# Side-chain replacements in a minibinder against a clostridial DUF2383 protein

The target is a DUF2383 domain-containing protein from Clostridia.

Target sequence: MENNDTVKLLIECNSGIKMGEDAIKKVLPRTKSRDMREALESTKNTHASLADEAHAELKNAGATTKDPHPIARMMSGMKIRTKMMMNPSDKTVAHLMTDGCDMGIKSIYSYLNEYPKASRASVDIAKRLIASEEYLEAKMRKHL

Starting binder sequence: MKSSKKELVRFAIRKLKEMAEINPDNADEAEELIKYIKKKESDDDDDDDEFYKFFRFFFFFFF

Predicted structure:
């Protein structure tokens, strides 16, 4: 019926997606450059679509999603609010997003290695999330 | 090992207080996180994996 690795991978992907959405929502109102804003908005939309796919696959496996640990969400929010208070600039946004994308990409690859029996559908979601994070990071580089 | 935990906790609490000073919008979450960290320090239920997973995440985000 359900694959334990599939469920674990999807839960972690959903957690990362929500963390990324939270981060983008916090910086987007203060981001000035049009190419940055377009990349952030595009990535937010892609994350929402991948979350819907992850939810559907979890439902098919007889599982439900879990929100990110509340502690992690609070820490991420505190970091962003602190850095943006100190220097509210596109450079700060680029650094915050690059740090988040690096961490996200590294984490997803680690999960893929940890959950080798995950279904092809769940692996596809994870790889597309990596691609989304890579796209955002590339768009941020000229503003570092 | 336990000495290392106490040092990590103290440093984390100091960092959280600094963030609340820099942006007062952090004050409530800083207080909640400080309470959480103090509870984990006082809890002798030794799940070292969960403890170090949290602090690795914490320090990675802030350093």
């Amino acid at each position: 019926m359900e694959n334990n690795d599939t469920v674990k991978l999807l839960i972690e992907c959903n957690s990362g997606i929500k963390m990324g959405e939270d981060a983008i929502k916090k910086v987007l109102p203060r981001t000035k450059s049009r190419d940055m804003r377009e990349a952030l908005e595009s990535t937010k939309n892609t994350h929402a679509s991948l979350a819907d796919e992850a939810h559907a696959e979890l439902k098919n496996a007889g599982a439900t999603t879990k929100d990110p640990h509340p502690i992690a969400r609070m820490m991420s929010g505190m970091k962003i609010r602190t850095k943006m208070m100190m220097n509210p600039s596109d450079k700060t946004v680029a650094h915050l997003m690059t740090d988040g994308c690096d961490m996200g990409i590294k984490s997803i690859y680690s999960y893929l290695n940890e959950y080798p029996k995950a279904s092809r559908a769940s692996v596809d979601i994870a790889k597309r999330l990596i691609a989304s994070e890579e796209y955002l990071e590339a768009k941020m580089r000229k503003h570092l | 090992m336990k000495s290392s935990k106490k040092e990590l906790v103290r440093f984390a609490i100091r960092k959280l207080k600094e963030m609340a000073e820099i942006n007062p919008d952090n004050a409530d979450e800083a207080e909640e996180l400080i309470k959480y960290i103090k509870k984990k320090e006082s809890d002798d239920d030794d799940d070292d994996d969960e403890f170090y997973k949290f602090f690795r995440f914490f320090f990675f985000f802030f350093f």

All structures here are computed, and every outcome is a prediction drawn from their interfaces rather than a measurement.

## The region around target Arg81 and Thr82

Trial 1 makes the replacement Glu29→Asp in binder helix 2, and predicted binding is essentially unchanged. Like glutamate, aspartate forms a salt bridge with target Arg81 and lies against Met74 and Met78, so the shorter acid appears to reach far enough. Binder Phe61 loses its packing against target Lys79. The starting design remains the baseline.

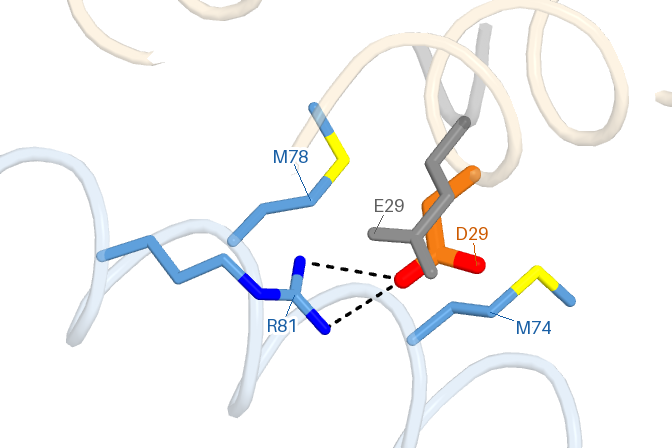
Glu29→Asp beside target Met74, Met78 and Arg81, with the old side chain gray, the new one orange and target residues blue. Here and below, any dashes link polar atoms that lie close in one sampled model; a bond that most other predictions lack is treated as absent in the text.

With Ile22→Glu in helix 1, trial 2 falls far behind in the prediction. Isoleucine rests on target Thr82, Met85 and Met86, whereas the variant cannot be placed reliably on the target. A carboxylate probably pays to shed water on this largely nonpolar patch and finds no compensating charge. Ile22 stays.

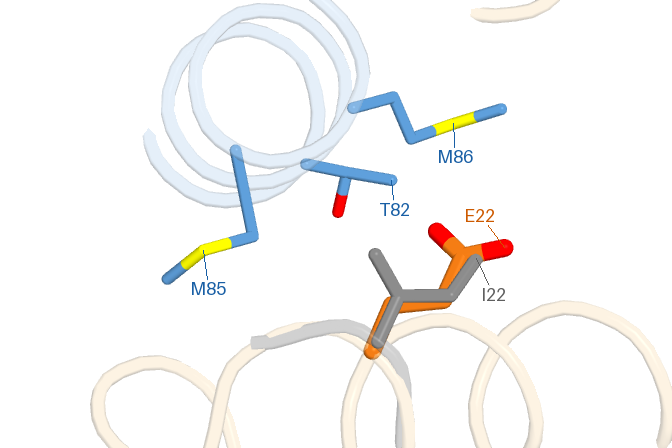
Ile22→Glu, laid onto the earlier design's pose, with target Thr82, Met85 and Met86.

## Binder helix 3 and the C terminus

In trial 3, Phe58→Ile is predicted to impair binding. Both side chains touch target Met75, so the contacts alone do not explain the loss. A broad aromatic ring may cover the methionine better than the smaller, branched isoleucine does. Phe58 is retained.

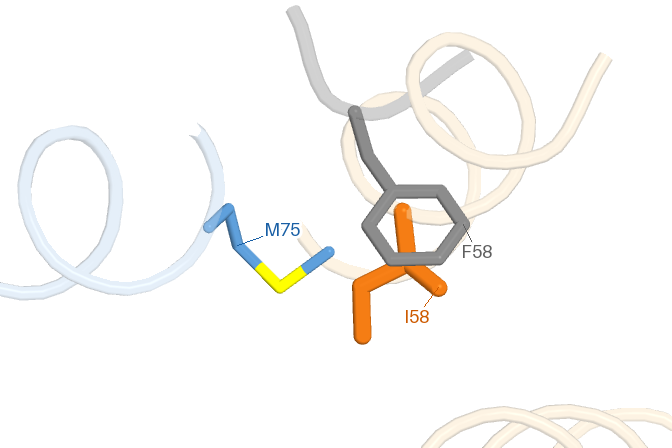
Phe58→Ile next to target Met75.

Trial 4 introduces Phe61→Met, and predicted affinity rises. Phenylalanine lies against target Lys79 and Met103 and makes a backbone hydrogen bond to Lys79. In this model, methionine keeps Met103 but exchanges the Lys79 contacts for packing on Met75 and Ser76, which may be a better fit. The variant becomes the baseline.

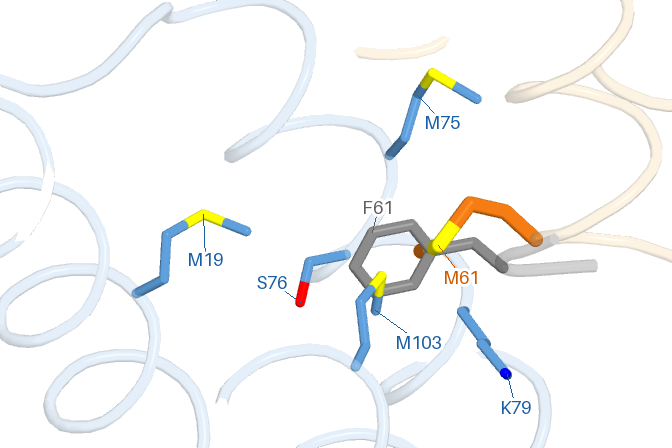
Phe61→Met among target Met19, Met75, Ser76, Lys79 and Met103.

Phe63→Gly, at the binder's C terminus, comes out ahead in the prediction in trial 5. Neither residue contacts the target consistently, and binder Leu33 loses its contact with target Met75, so the contacts offer no explanation. Removing an unused ring might help the end of helix 3 settle. Gly63 joins Met61 in the baseline.

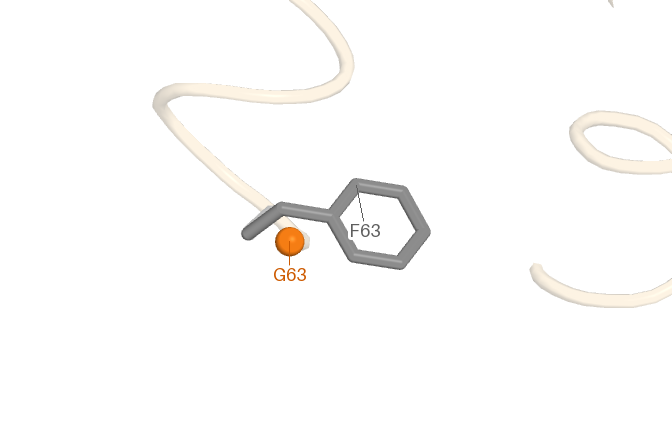
Phe63→Gly, with no target residue close enough to be drawn.

## Charged positions in binder helices 1 and 2

Trial 6 applies Glu29→Asp to the updated baseline, again with no appreciable change in predicted affinity. The salt bridge to target Arg81 and the packing on Met74 and Met78 persist, and binder Leu33 regains target Met75. Either acid seems to serve, and the baseline keeps Glu29.

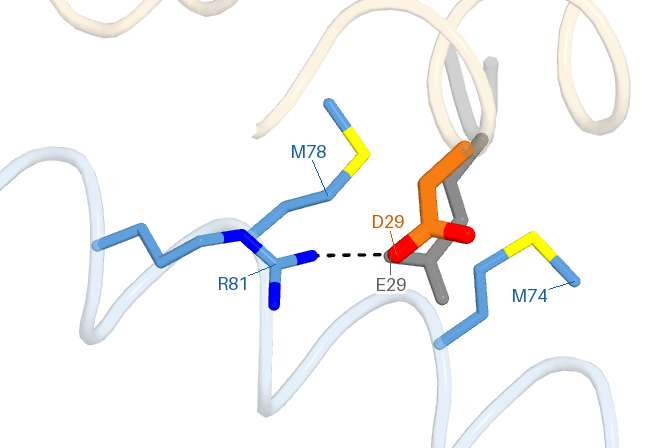
Glu29→Asp in the updated design, with target Met74, Met78 and Arg81.

Arg14→Ala in helix 1 leaves predicted binding about level in trial 7. Neither residue has a steady partner on the target, which probably explains the tolerance. Elsewhere, binder Leu33 picks up target Met75 while binder Phe54 loses it. The replacement is not adopted.

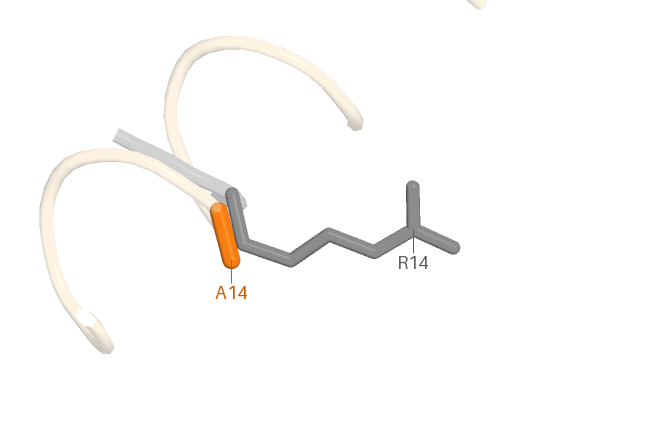
Arg14→Ala, with no target residue within drawing range.

## The surface from target Ala72 to Met103

Trial 8 tests Met61→Tyr, and predicted binding is practically unchanged. Tyrosine keeps target Met75, Ser76 and Met103 and adds Ala72, but lacks the backbone hydrogen bond to Lys79 that methionine shows in the current baseline. Binder Phe57 also gains target His69 and Ile71, and binder Phe60 gains Met103. Wider contact brings no clear predicted benefit, and Met61 stays.

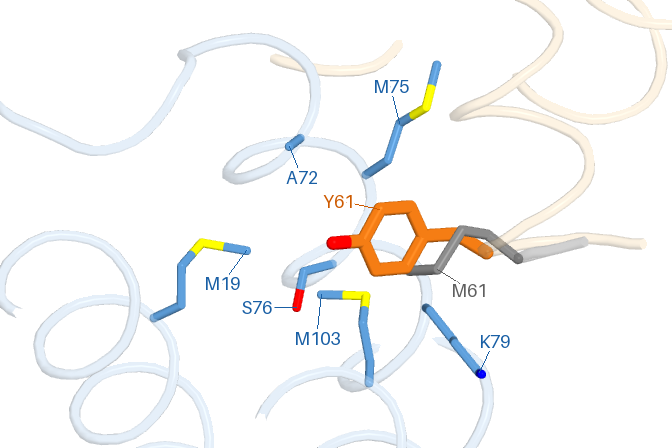
Met61→Tyr with target Met19, Ala72, Met75, Ser76, Lys79 and Met103.

Trial 9 combines Glu29→Asp/Phe57→Leu/Phe59→Arg/Met61→Tyr and is predicted to stabilize the complex. Asp29 preserves the contacts of glutamate, including the salt bridge to target Arg81. Leu57 keeps target Met75 but gives up Ala72 and Met103. Tyr61 covers Ala72, Met75 and Ser76, losing Met103 and the Lys79 hydrogen bond, while binder Phe60 takes up Met103. Position 59 has no lasting target contact before or after.

The smaller leucine may make room for tyrosine, and arginine may suit a position away from the interface better than phenylalanine does. Asp29 and Tyr61 are each neutral alone and the other two are not tested separately, so no single replacement can be credited. All four enter the baseline.

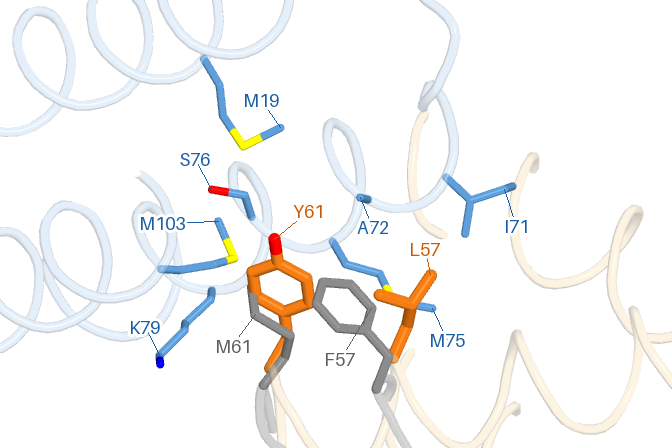
Met61→Tyr and Phe57→Leu with target Met19, Ile71, Ala72, Met75, Ser76, Lys79 and Met103.

In trial 10, Phe60→Tyr neither raises nor lowers predicted affinity appreciably. Both rings lie against target Met103, and the added hydroxyl makes no new interaction. The baseline keeps Phe60.

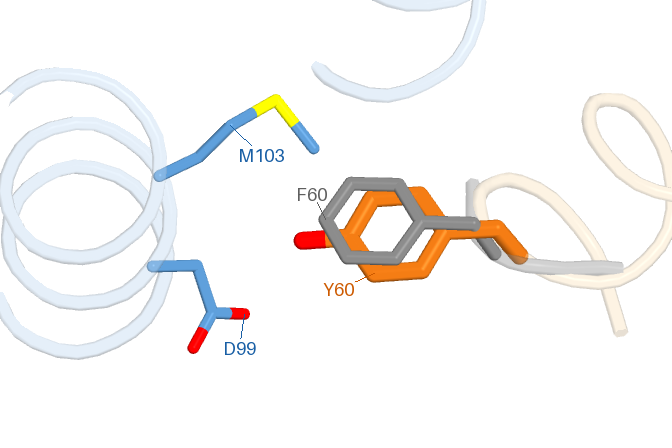
Phe60→Tyr near target Asp99 and Met103.

## The face formed by target Ile71, Met74, Met75 and Met78

Trial 11 places Leu33→Lys in helix 2, and predicted affinity falls sharply. Leucine packs against target Ile71 and Met74, whereas lysine retains only Met74. Other binder residues lose packing too: Asn26 with target Arg81, Glu32 with Met74 and Tyr36 with Ile71. This pattern suggests that a charge on the hydrophobic face loosens helix 2 along its length. Leu33 is kept.

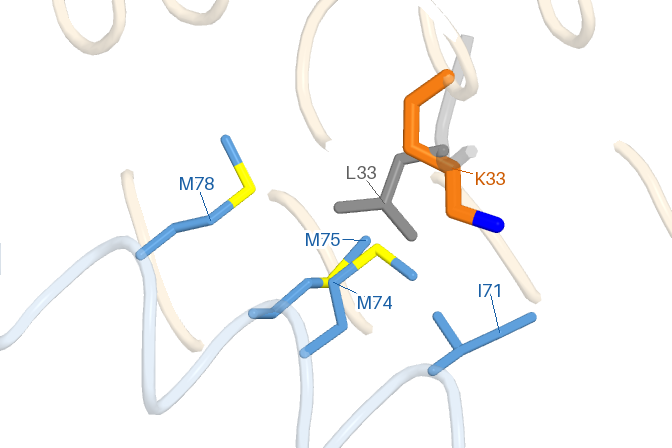
Leu33→Lys facing target Ile71, Met74, Met75 and Met78.

With Phe62→Val in trial 12, predicted binding is reduced. The phenylalanine ring spans target Met75, Met78 and Lys79, while valine holds no steady contact. It is evidently too short to reach this surface, so hydrophobicity alone seems insufficient. Phe62 remains.

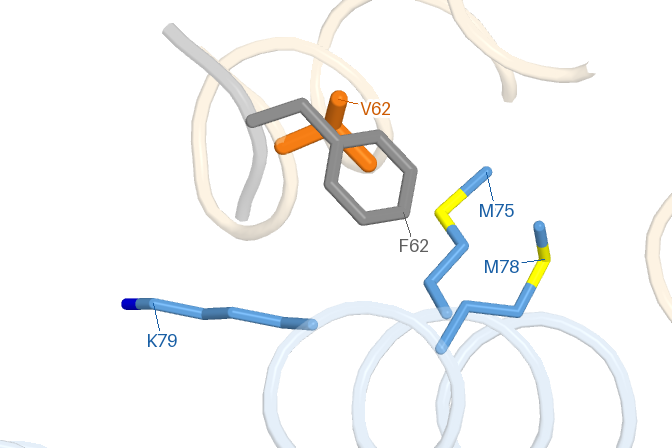
Phe62→Val with target Met75, Met78 and Lys79.

Trial 13, Asn26→Gln/Leu33→Glu/Phe54→Tyr/Tyr61→Asp, is predicted to destabilize the complex severely and yields no dependable binding pose. In the baseline, Asn26 hydrogen-bonds to target Arg81 and Thr82, Leu33 meets Ile71 and Met74, Phe54 covers Ile71 and Met75, and Tyr61 lies on Ala72, Met75 and Ser76. Acids at 33 and 61 would put charge on mostly nonpolar surface, a plausible cause given the lysine result at 33. The individual effects cannot be separated, and the set is discarded.

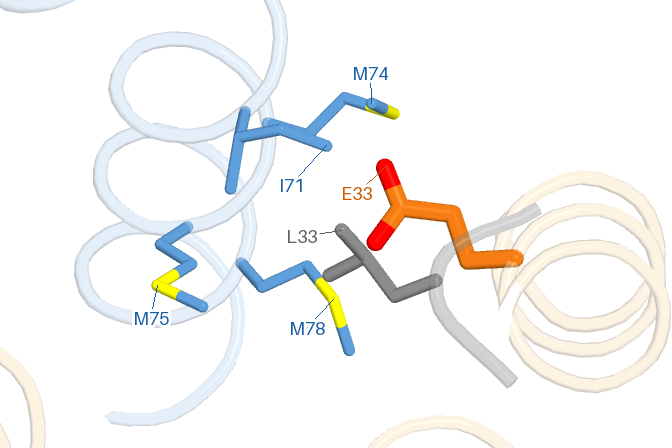
Leu33→Glu, laid onto the earlier design's pose, with target Ile71, Met74, Met75 and Met78.

Ala30→Ser in helix 2 makes no real difference to predicted binding in trial 14. Both small side chains only graze target Met78, so the hydroxyl probably has little to disturb or gain. Ala30 stays.

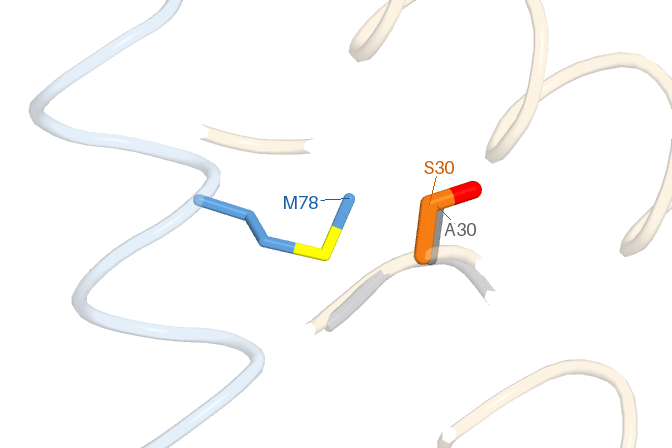
Ala30→Ser beside target Met78.

## The Arg81 region and the adjoining methionine surface

Trial 15 introduces Ile22→His/Asp25→Tyr/Asn26→Glu/Asp29→Leu, and predicted binding is greatly reduced, with no trustworthy placement of the binder. Leucine cannot form the salt bridge that Asp29 makes with target Arg81. Glutamate lacks the amide of Asn26, which hydrogen-bonds to Arg81 and Thr82, and histidine brings polarity to the Thr82, Met85 and Met86 patch. Asp25 only brushes Arg81. Any of these changes could contribute, and none is carried forward.

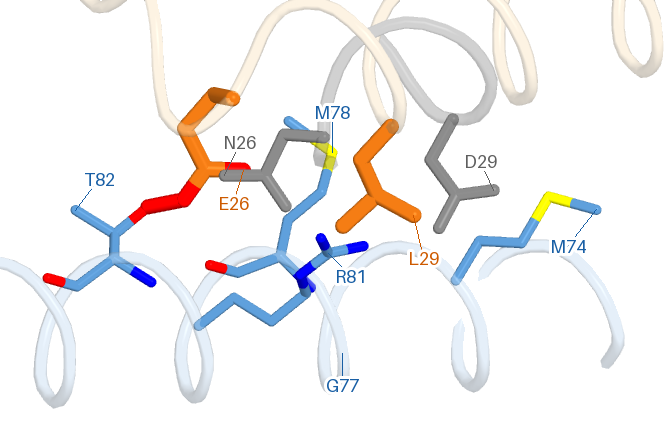
Asn26→Glu and Asp29→Leu with target Met74, Gly77, Met78, Arg81 and Thr82.

In trial 16, Asp25→Tyr/Glu32→Gln/Phe54→Ala/Tyr61→Met comes out far behind in the prediction, and its pose is likewise uncertain. Alanine removes the ring that covers target Ile71 and Met75, a plausible source of the loss. Methionine at 61 is favorable earlier, though alongside Phe57 rather than Leu57. The replacements at 25, near target Arg81, and at 32, against Met74, may also matter. The cause is unresolved and the baseline stands.

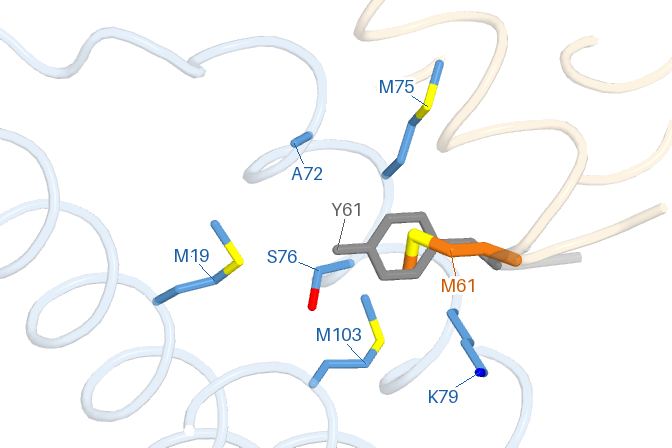
Tyr61→Met with target Met19, Ala72, Met75, Ser76, Lys79 and Met103.

## The complete interface

The best design is the one from trial 9, carrying Glu29→Asp/Phe57→Leu/Phe59→Arg/Phe61→Tyr/Phe63→Gly relative to the start. Its interface is modelled with confidence, and its predicted binding is greatly improved over the starting design.

Final binder sequence: MKSSKKELVRFAIRKLKEMAEINPDNADDAEELIKYIKKKESDDDDDDDEFYKFFRLFRFYFG

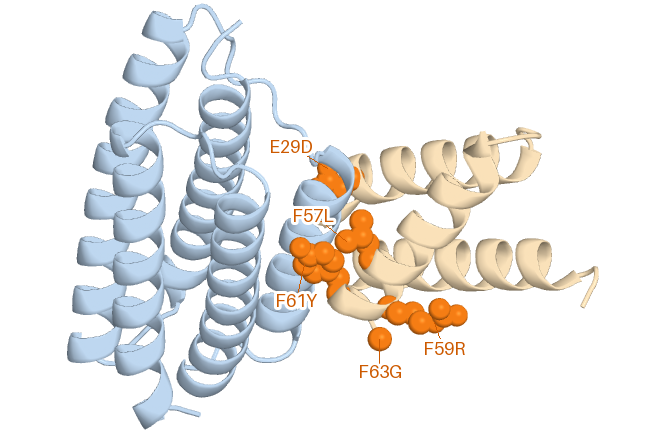
The final complex, with the target pale blue, the binder pale orange and side chains that differ from the start as orange spheres.

The predictions favor hydrophobic coverage of the target's methionine-rich helical surface. The clearest preferences are binder Ile22 on target Thr82, Met85 and Met86, Leu33 on Ile71 and Met74, and aromatic rings at 58 and 62 against Met75, with Phe62 also reaching Met78 and Lys79. Position 61 accepts methionine or tyrosine, depending perhaps on its neighbors, and position 60 takes phenylalanine or tyrosine against target Met103. Binder Leu16, Met19, Tyr36, Phe54 and Leu57 complete the nonpolar face, although none is varied alone.

The modelled polar contacts center on target Arg81, which pairs with either acid at binder position 29 and hydrogen-bonds with binder Asn23 and Asn26. Away from the interface, the predictions favor glycine over phenylalanine at 63 and tolerate alanine at 14. They argue against glutamate at 22, lysine at 33, smaller branched side chains at 58 or 62, and combinations that remove several established contacts at once.